User: The target is a bacterial DUF5615 domain-containing protein.

Target sequence: MASMSDFIVYLDECLDSDKLIALLKREGWAVISPRDVGTLGRSDANHLEFCAQHGYSLLTADPDDFLALHRQWQAQGRKHSGILAVYAERDLSKNMSDHDIVQAIKKLLASGVPIADQFIVLNHWR

Starting minibinder: SIEEMLEIVEKGKITATEIQVDTAKKARDEGLSKEEDKENDRTADIAVKSWPALLKIEAELKKLL

Co-folded model of the target and the binder:
């Protein structure tokens, strides 16, 4: 389930940077950018719907909105391909770097914990 | 019953997710002392580590159906 060939990550607009994309691709993962697929500027709900339709795991630095959507989908019995959430910290020196994000995803994938239909806090996988 | 045990496991997975969210929100929103920060990290670590254990239990229970 957690093989590199099956993991496709979709970037939230605020994380849609050339540097992070390159780091993720270096690991062998398919990376989807809203810029490239024409979803830029759409609502959070629309982004999650798009990801679910295509089997994409959504990586976000706006966790509150996607947590609310995740809970709504659970109540409705709707499934998605995973939400990977990055929380800002009050102590800014503890914020996750692009490298930290990639390493957390690596640890998560190696663990065998399913990503599908889960809201995962990447901060705890550092 | 096996079904009742599976319900308990499912509730455990939901609780583990809630703990992870709550600990992350605390670290984002509150000014934690050094000791509070360590306790918060420990709580999150326990929640993260519980997930593989719950999956193993779930798999064994499903074999008995």

Advisor: All structures and outcomes here come from computation, so they describe predicted binding rather than measured affinity.

User: What does the edit V21I do in the binder's first helix?

Advisor: Predicted binding is improved, and this candidate becomes the working design. Like valine, Ile21 rests against the target's Leu67 and Phe119. Its extra carbon may fill this hydrophobic patch more fully, although binder Gln20 loses contact with target Val121.

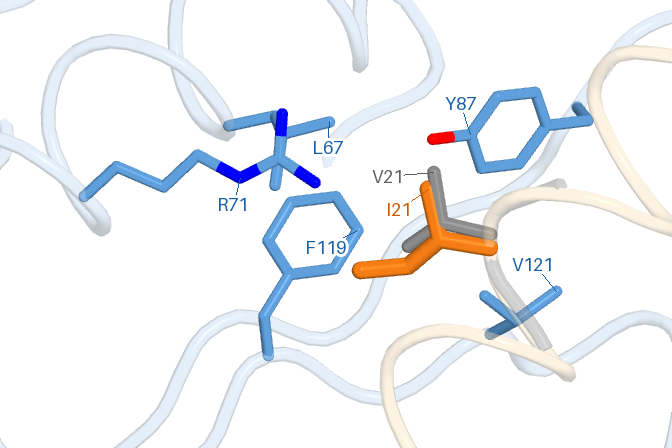
V21I near target Leu67 and Phe119, with the old side chain gray, the new one orange and target residues blue. The close-ups each come from a single predicted structure, whose polar contacts are dashed; only those that persist from model to model count as bonds in the text.

User: What about V48I and L55N in the second helix?

Advisor: The pair is predicted to diminish binding, so it is dropped. Ile48 still meets target His124 and Trp125, and Asn55 still meets Pro114, but binder Trp51 loses its contact with that proline. A polar amide may suit the nonpolar proline ring less well than leucine, though extra bulk at 48 could also matter.

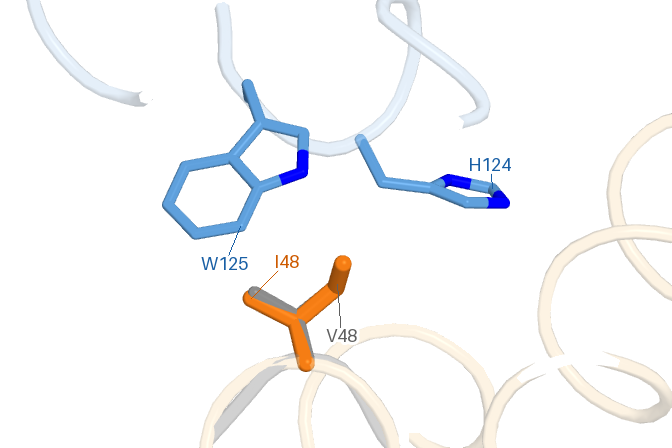
V48I beside target His124 and Trp125.

User: How does E18A with A44M fare?

Advisor: Predicted binding is sharply reduced. Ala18, in the first helix, cannot make the salt bridge that Glu18 forms with target Arg71. In the second helix, Met44 touches target His124 just as alanine does, gaining no new partner for its length. The lost charge pair is a plausible cause, but the edits are not separated.

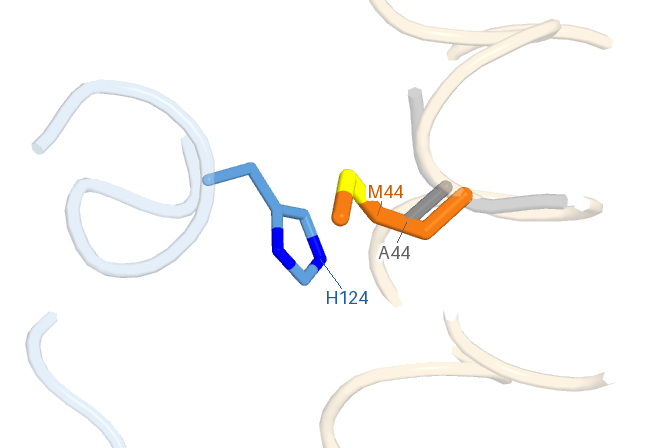
A44M beside target His124.

User: And D29L on its own?

Advisor: It is predicted to be very damaging. This first-helix residue hydrogen-bonds to target Arg90 through its backbone, and leucine keeps that bond. Binder Trp51 loses contact with target Gln118, but the contacts hardly explain so large a drop. Perhaps an acidic side chain is preferable near the positive arginine.

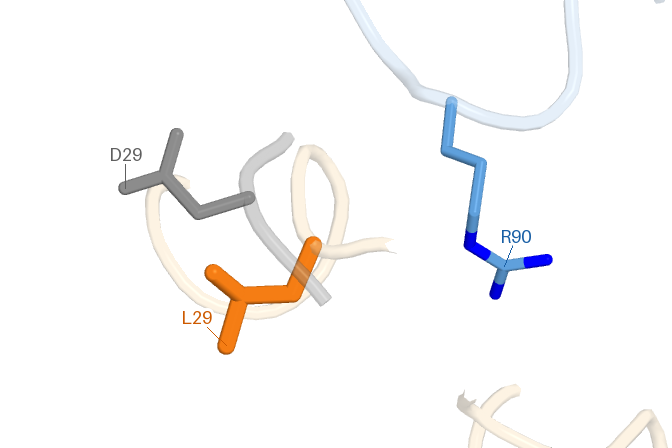
D29L beside target Arg90.

User: What happens with R28F and D41E?

Advisor: Together they are predicted to impair binding severely. In the first helix, Arg28 forms a salt bridge with target Asp64 and lies against Tyr87 and Ala88. Phe28 touches Tyr87, Glu89 and Asn123, but has no charge to offer Asp64. In the second helix, Glu41 loses the salt bridge that Asp41 makes with target Lys94. The backbone bond from binder Ala27 to target Arg90 also goes, and new bonds from binder Gln20 to the target's backbone apparently cannot compensate.

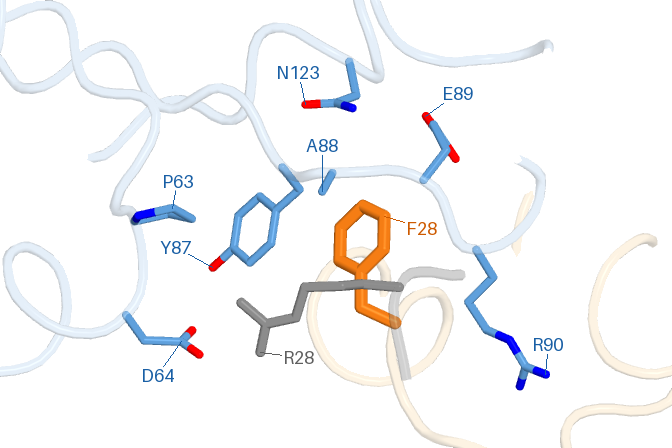
R28F among target Asp64, Tyr87, Ala88, Glu89 and Asn123.

User: What comes of A24G with G31F?

Advisor: Predicted binding is greatly reduced. Ala24 sets its methyl group against target Tyr87, whereas glycine only grazes Tyr87 and His124. Phe31, in the binder's loop, makes fuller contact with target Arg90. Either edit could also strain the binder, since glycine tends to destabilize helices, while loops often depend on its flexibility.

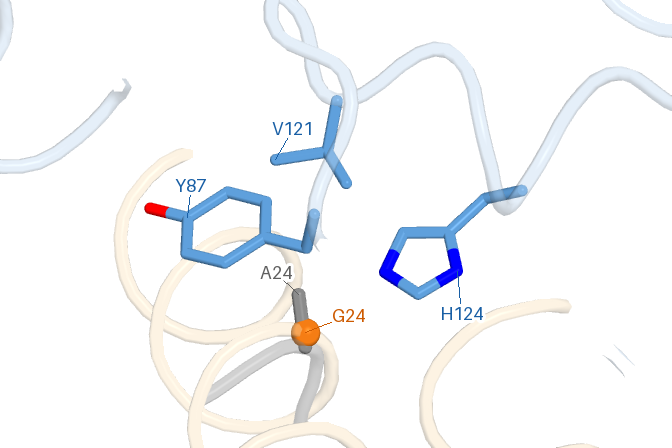
A24G near target Tyr87, Val121 and His124.

User: Suppose I21V is combined with W51L?

Advisor: That is predicted to diminish binding, and the working design keeps Ile21 and Trp51. Valine retains the contacts with target Leu67 and Phe119, but the reversal undoes the earlier gain. In the second helix, Trp51 spans target Val113, Pro114 and Gln118, while the smaller leucine just brushes Val113. Binder Glu18 also loses its bridge to target Arg71. Both edits may contribute.

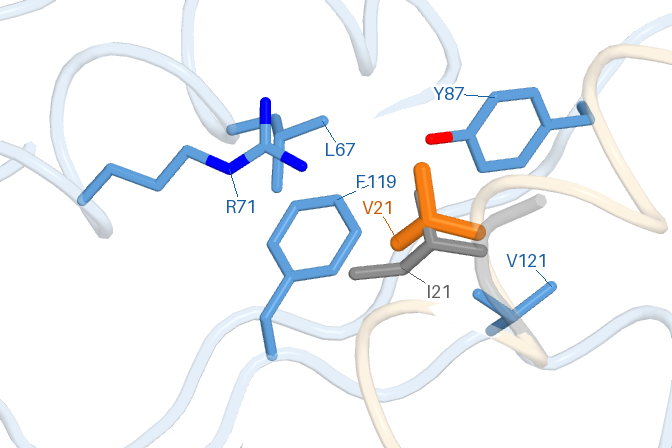
I21V near target Leu67 and Phe119.

User: What about E18P with D41E?

Advisor: This candidate is predicted to be highly damaging. Pro18 gives up the salt bridge to target Arg71 and, lacking a backbone amide hydrogen, may distort the first helix. Glu41 preserves the bridge to target Lys94 this time. That makes position 18 the likelier culprit, although neither edit appears alone.

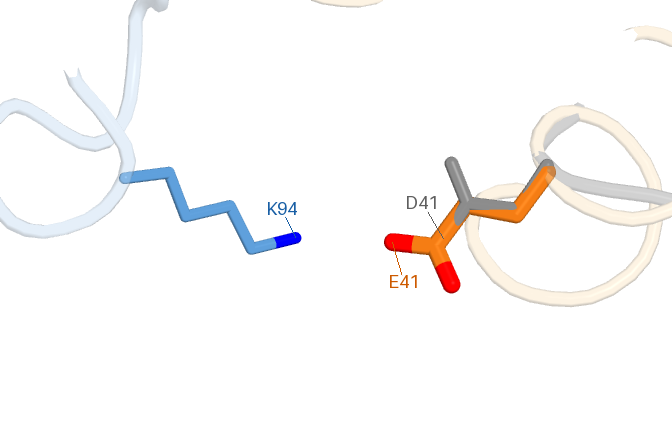
D41E beside target Lys94.

User: How do A27S and P52I turn out?

Advisor: They are predicted to boost binding, and both join the working design. Ser27, in the first helix, keeps the backbone bond to target Arg90, and its hydroxyl allows a new hydrogen bond to Glu89. Where Pro52 has no lasting contact, Ile52 meets target Val113 and Trp125, and removing proline may also steady the second helix. Binder Trp51 trades target Pro114 for Ile120. Either edit could account for the gain.

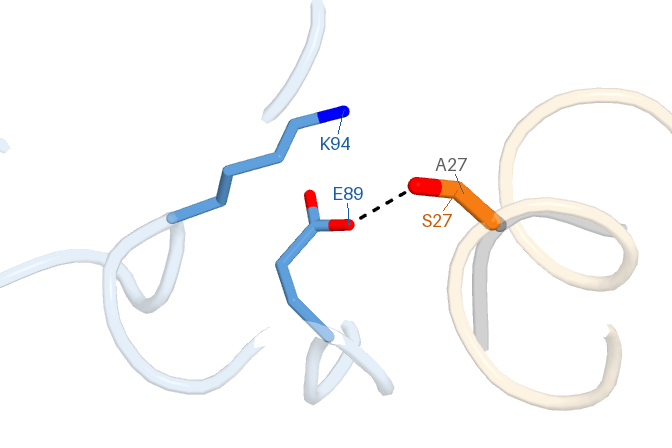
A27S near target Glu89 and Lys94.

User: And I21L together with A24Y?

Advisor: Predicted binding is drastically reduced. The complex cannot be modelled with confidence, so the new contacts are unknown. In the working design, Ile21 meets target Leu67 and Phe119, and Ala24 meets Tyr87. A rigid tyrosine ring might crowd that site, or leucine's different branching might fit poorly, but both ideas are speculative.

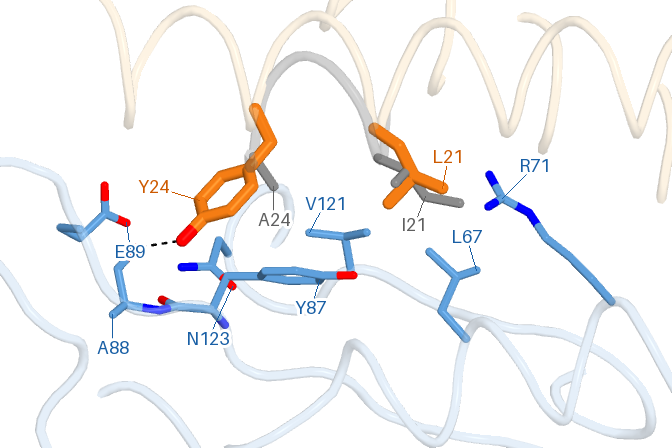
I21L and A24Y, with target Leu67, Tyr87, Glu89 and Val121.

User: What does I21V do when paired with L55F?

Advisor: The combination is predicted to be advantageous and becomes the working design. Val21 keeps the contacts with target Leu67 and Phe119. Leu55 touches target Val113 and Pro114, while Phe55 touches Pro114 and Gln118, and binder Trp51 now reaches target Trp125. Aromatic rings often sit well against proline. Since isoleucine earlier outperformed valine at 21, Phe55 is the likelier source of the gain, though it is not tested alone.

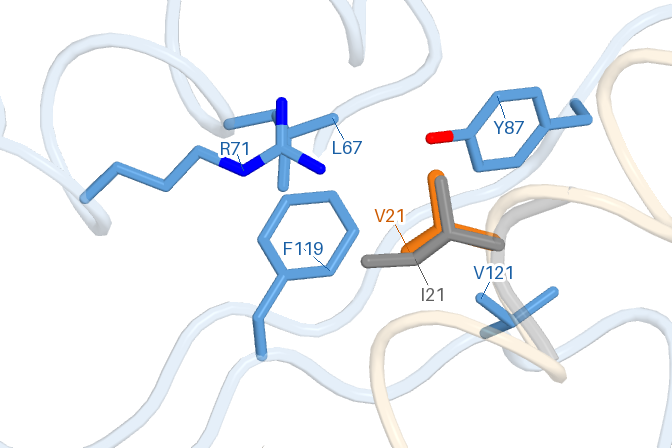
I21V beside target Leu67 and Phe119.

User: What follows from R28L and A44M?

Advisor: Predicted binding is heavily reduced. Leu28 retains only target Ala88, losing Tyr87 and the bridge to Asp64, while Met44 again touches just His124. Binder Lys25 takes over both lost partners, yet binder Thr23, Ser27 and Asp37 lose their polar links to the target. This fits an important role for Arg28, but Met44 has now appeared in two poor candidates as well.

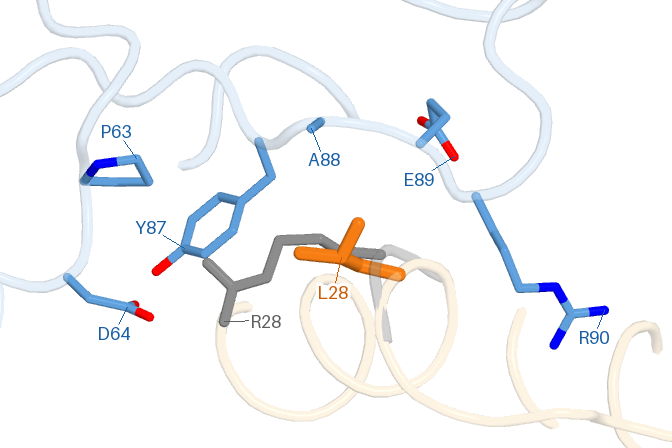
R28L near target Asp64, Tyr87 and Ala88.

User: How about D29V with D37P?

Advisor: These edits are predicted to impair binding. Position 29 now only skims target Arg90, whether it is aspartate or valine. Pro37 removes a salt bridge to target Lys94 and may bend the second helix. Binder Ser27 also loses its bond to target Glu89, while binder Lys25 picks up target Asp64 and Tyr87. The loss of negative charge near a basic target loop may be the common factor.

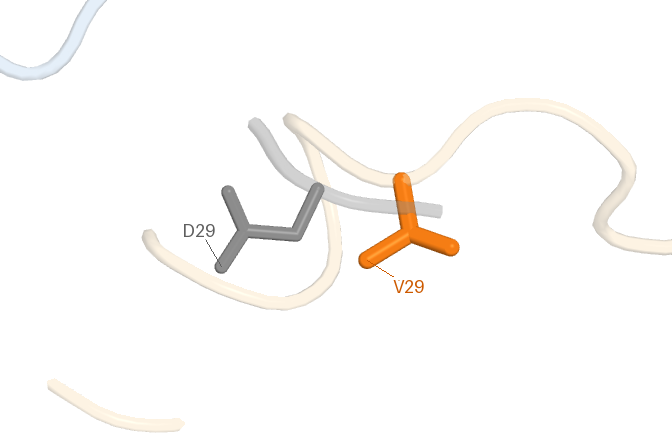
D29V, with no target residue near enough to be drawn.

User: What is the result of T23D and V48A?

Advisor: Predicted binding is reduced, so neither edit stays. Thr23, in the first helix, hydrogen-bonds to target His124, and Val48 leans on His124 and Trp125 from the second. Neither replacement holds a stable contact. Aspartate lacks threonine's hydroxyl and alanine is probably too short, so the pair seems to loosen the hold on His124 from both helices.

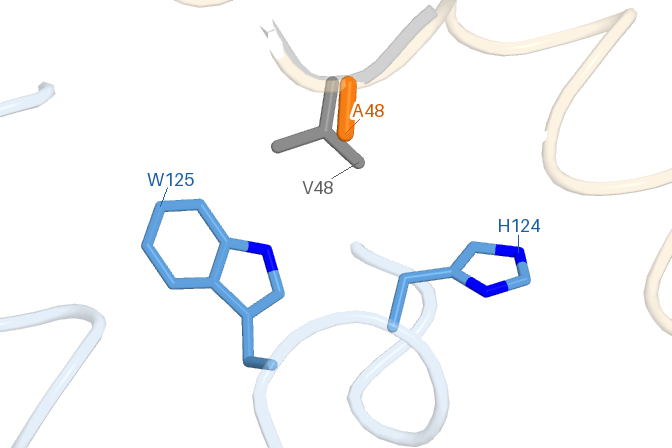
V48A near target His124 and Trp125.

User: And Q20L with A24M?

Advisor: Predicted binding is essentially unchanged, and the working design stands. Leu20, in the first helix, still touches target His124 but loses the backbone hydrogen bond to it. Met24 extends beyond target Tyr87 to Glu89, Val121, Asn123 and His124, while binder Val48 loses target Trp125. Gains and losses may cancel. Position 24 can evidently accommodate a long, flexible side chain, at least alongside Leu20.

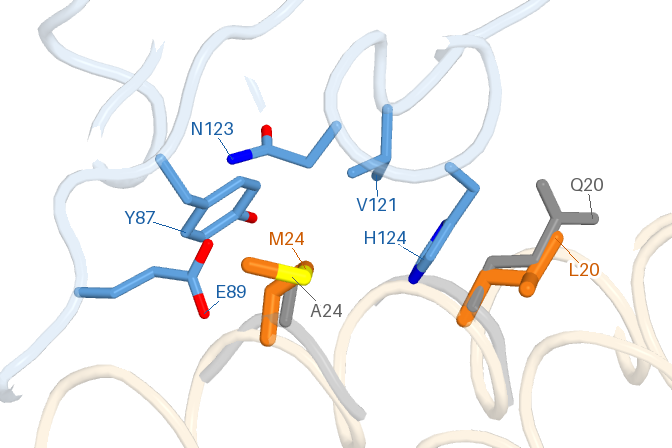
A24M and Q20L among target Tyr87, Glu89, Val121, Asn123 and His124.

User: What do K25L and A44H do?

Advisor: They are predicted to be tolerated, with no real gain, and are not kept. Leu25, in the first helix, removes a positive charge near target Arg71 and settles against Tyr87. His44 touches target Val121 as well as His124. Binder Asp41 and Asp45 also engage His124, while Gln20 and Thr23 let go of it. This looks like an even exchange, and it suggests that size alone is not the problem with Met44.

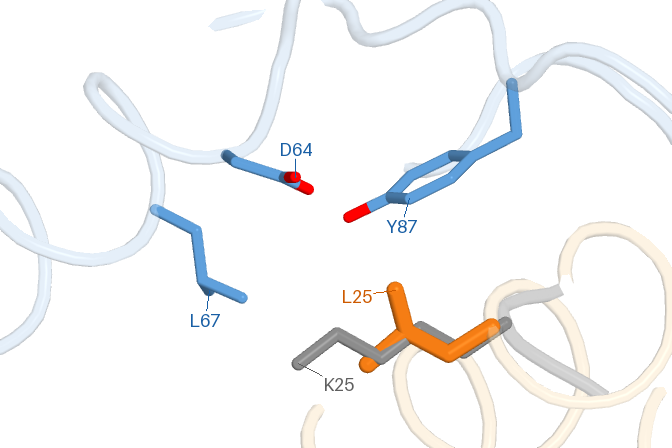
K25L near target Asp64, Leu67 and Tyr87.

User: What about K25S with K34D?

Advisor: Predicted binding is about the same, so the working design keeps both lysines. Ser25 also removes the like charge near target Arg71, but makes only glancing contact with Tyr87. Position 34, in the second helix, has no persistent target contact with either charge. The apparent repulsion at 25 therefore seems to cost little.

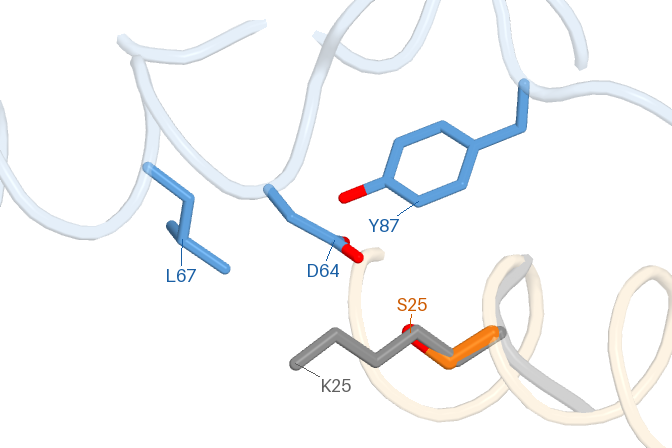
K25S near target Asp64, Leu67 and Tyr87.

User: How does Q20Y with W51I fare?

Advisor: The pair is predicted to diminish binding and is set aside. Tyr20 keeps glutamine's contacts with target His124, adds Ile120 and Val121, and hydrogen-bonds to the backbone of Phe119. However, Trp51 covers target Val113, Gln118, Ile120 and Trp125, while Ile51 scarcely reaches Val113. Losing the broad indole ring probably outweighs whatever tyrosine adds.

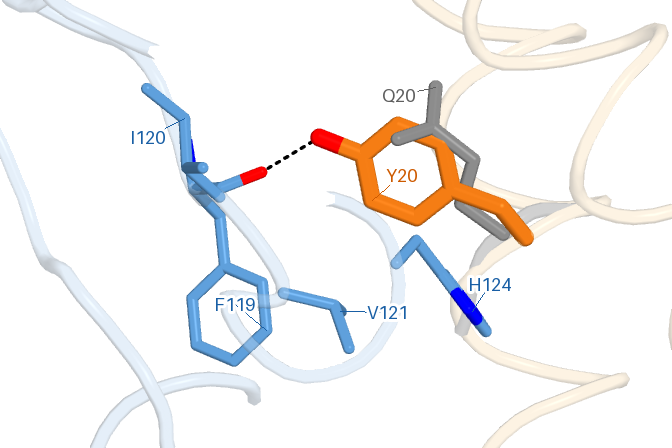
Q20Y beside target Phe119, Ile120, Val121 and His124.

User: Which design is best overall?

Advisor: It is the working design carrying A27S, P52I and L55F, with position 21 back at valine. Its predicted binding is greatly improved over the start, and its interface is modelled with confidence.

Final sequence: SIEEMLEIVEKGKITATEIQVDTAKKSRDEGLSKEEDKENDRTADIAVKSWIALFKIEAELKKLL

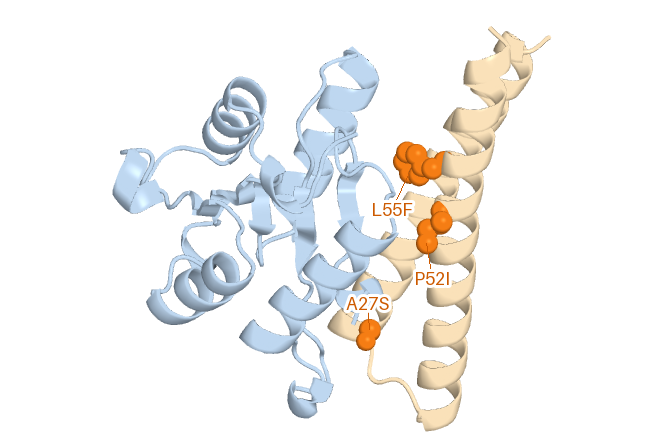
The whole final complex, with the target pale blue, the binder pale orange and side chains that differ from the start as orange spheres.

User: What does this target want from a binder?

Advisor: The predictions favor large hydrophobic side chains on the binder's second helix. Trp51, Ile52 and Phe55 together cover target Val113, Pro114, Gln118, Ile120 and Trp125, with Val48 against His124 and Trp125. On the first helix, they favor valine or isoleucine at 21 for target Leu67 and Phe119, and alanine at 24 for Tyr87, with methionine tolerated alongside Leu20.

They also favor matched polar partners: binder Arg28 for target Asp64, Asp37 for Lys94, Thr23 and the backbone of Gln20 for His124, and Ser27 for Glu89 and the Arg90 backbone. Glu18 and Asp29 seem worth keeping, while positions 25 and 34 appear permissive.

The predictions argue against leucine at 29, which is damaging by itself. Paired edits give less certain warnings against shrinking Trp51 or Val48, removing the charge at 18 or 28, placing glycine or tyrosine at 24, methionine at 44 or asparagine at 55, and introducing proline into either helix.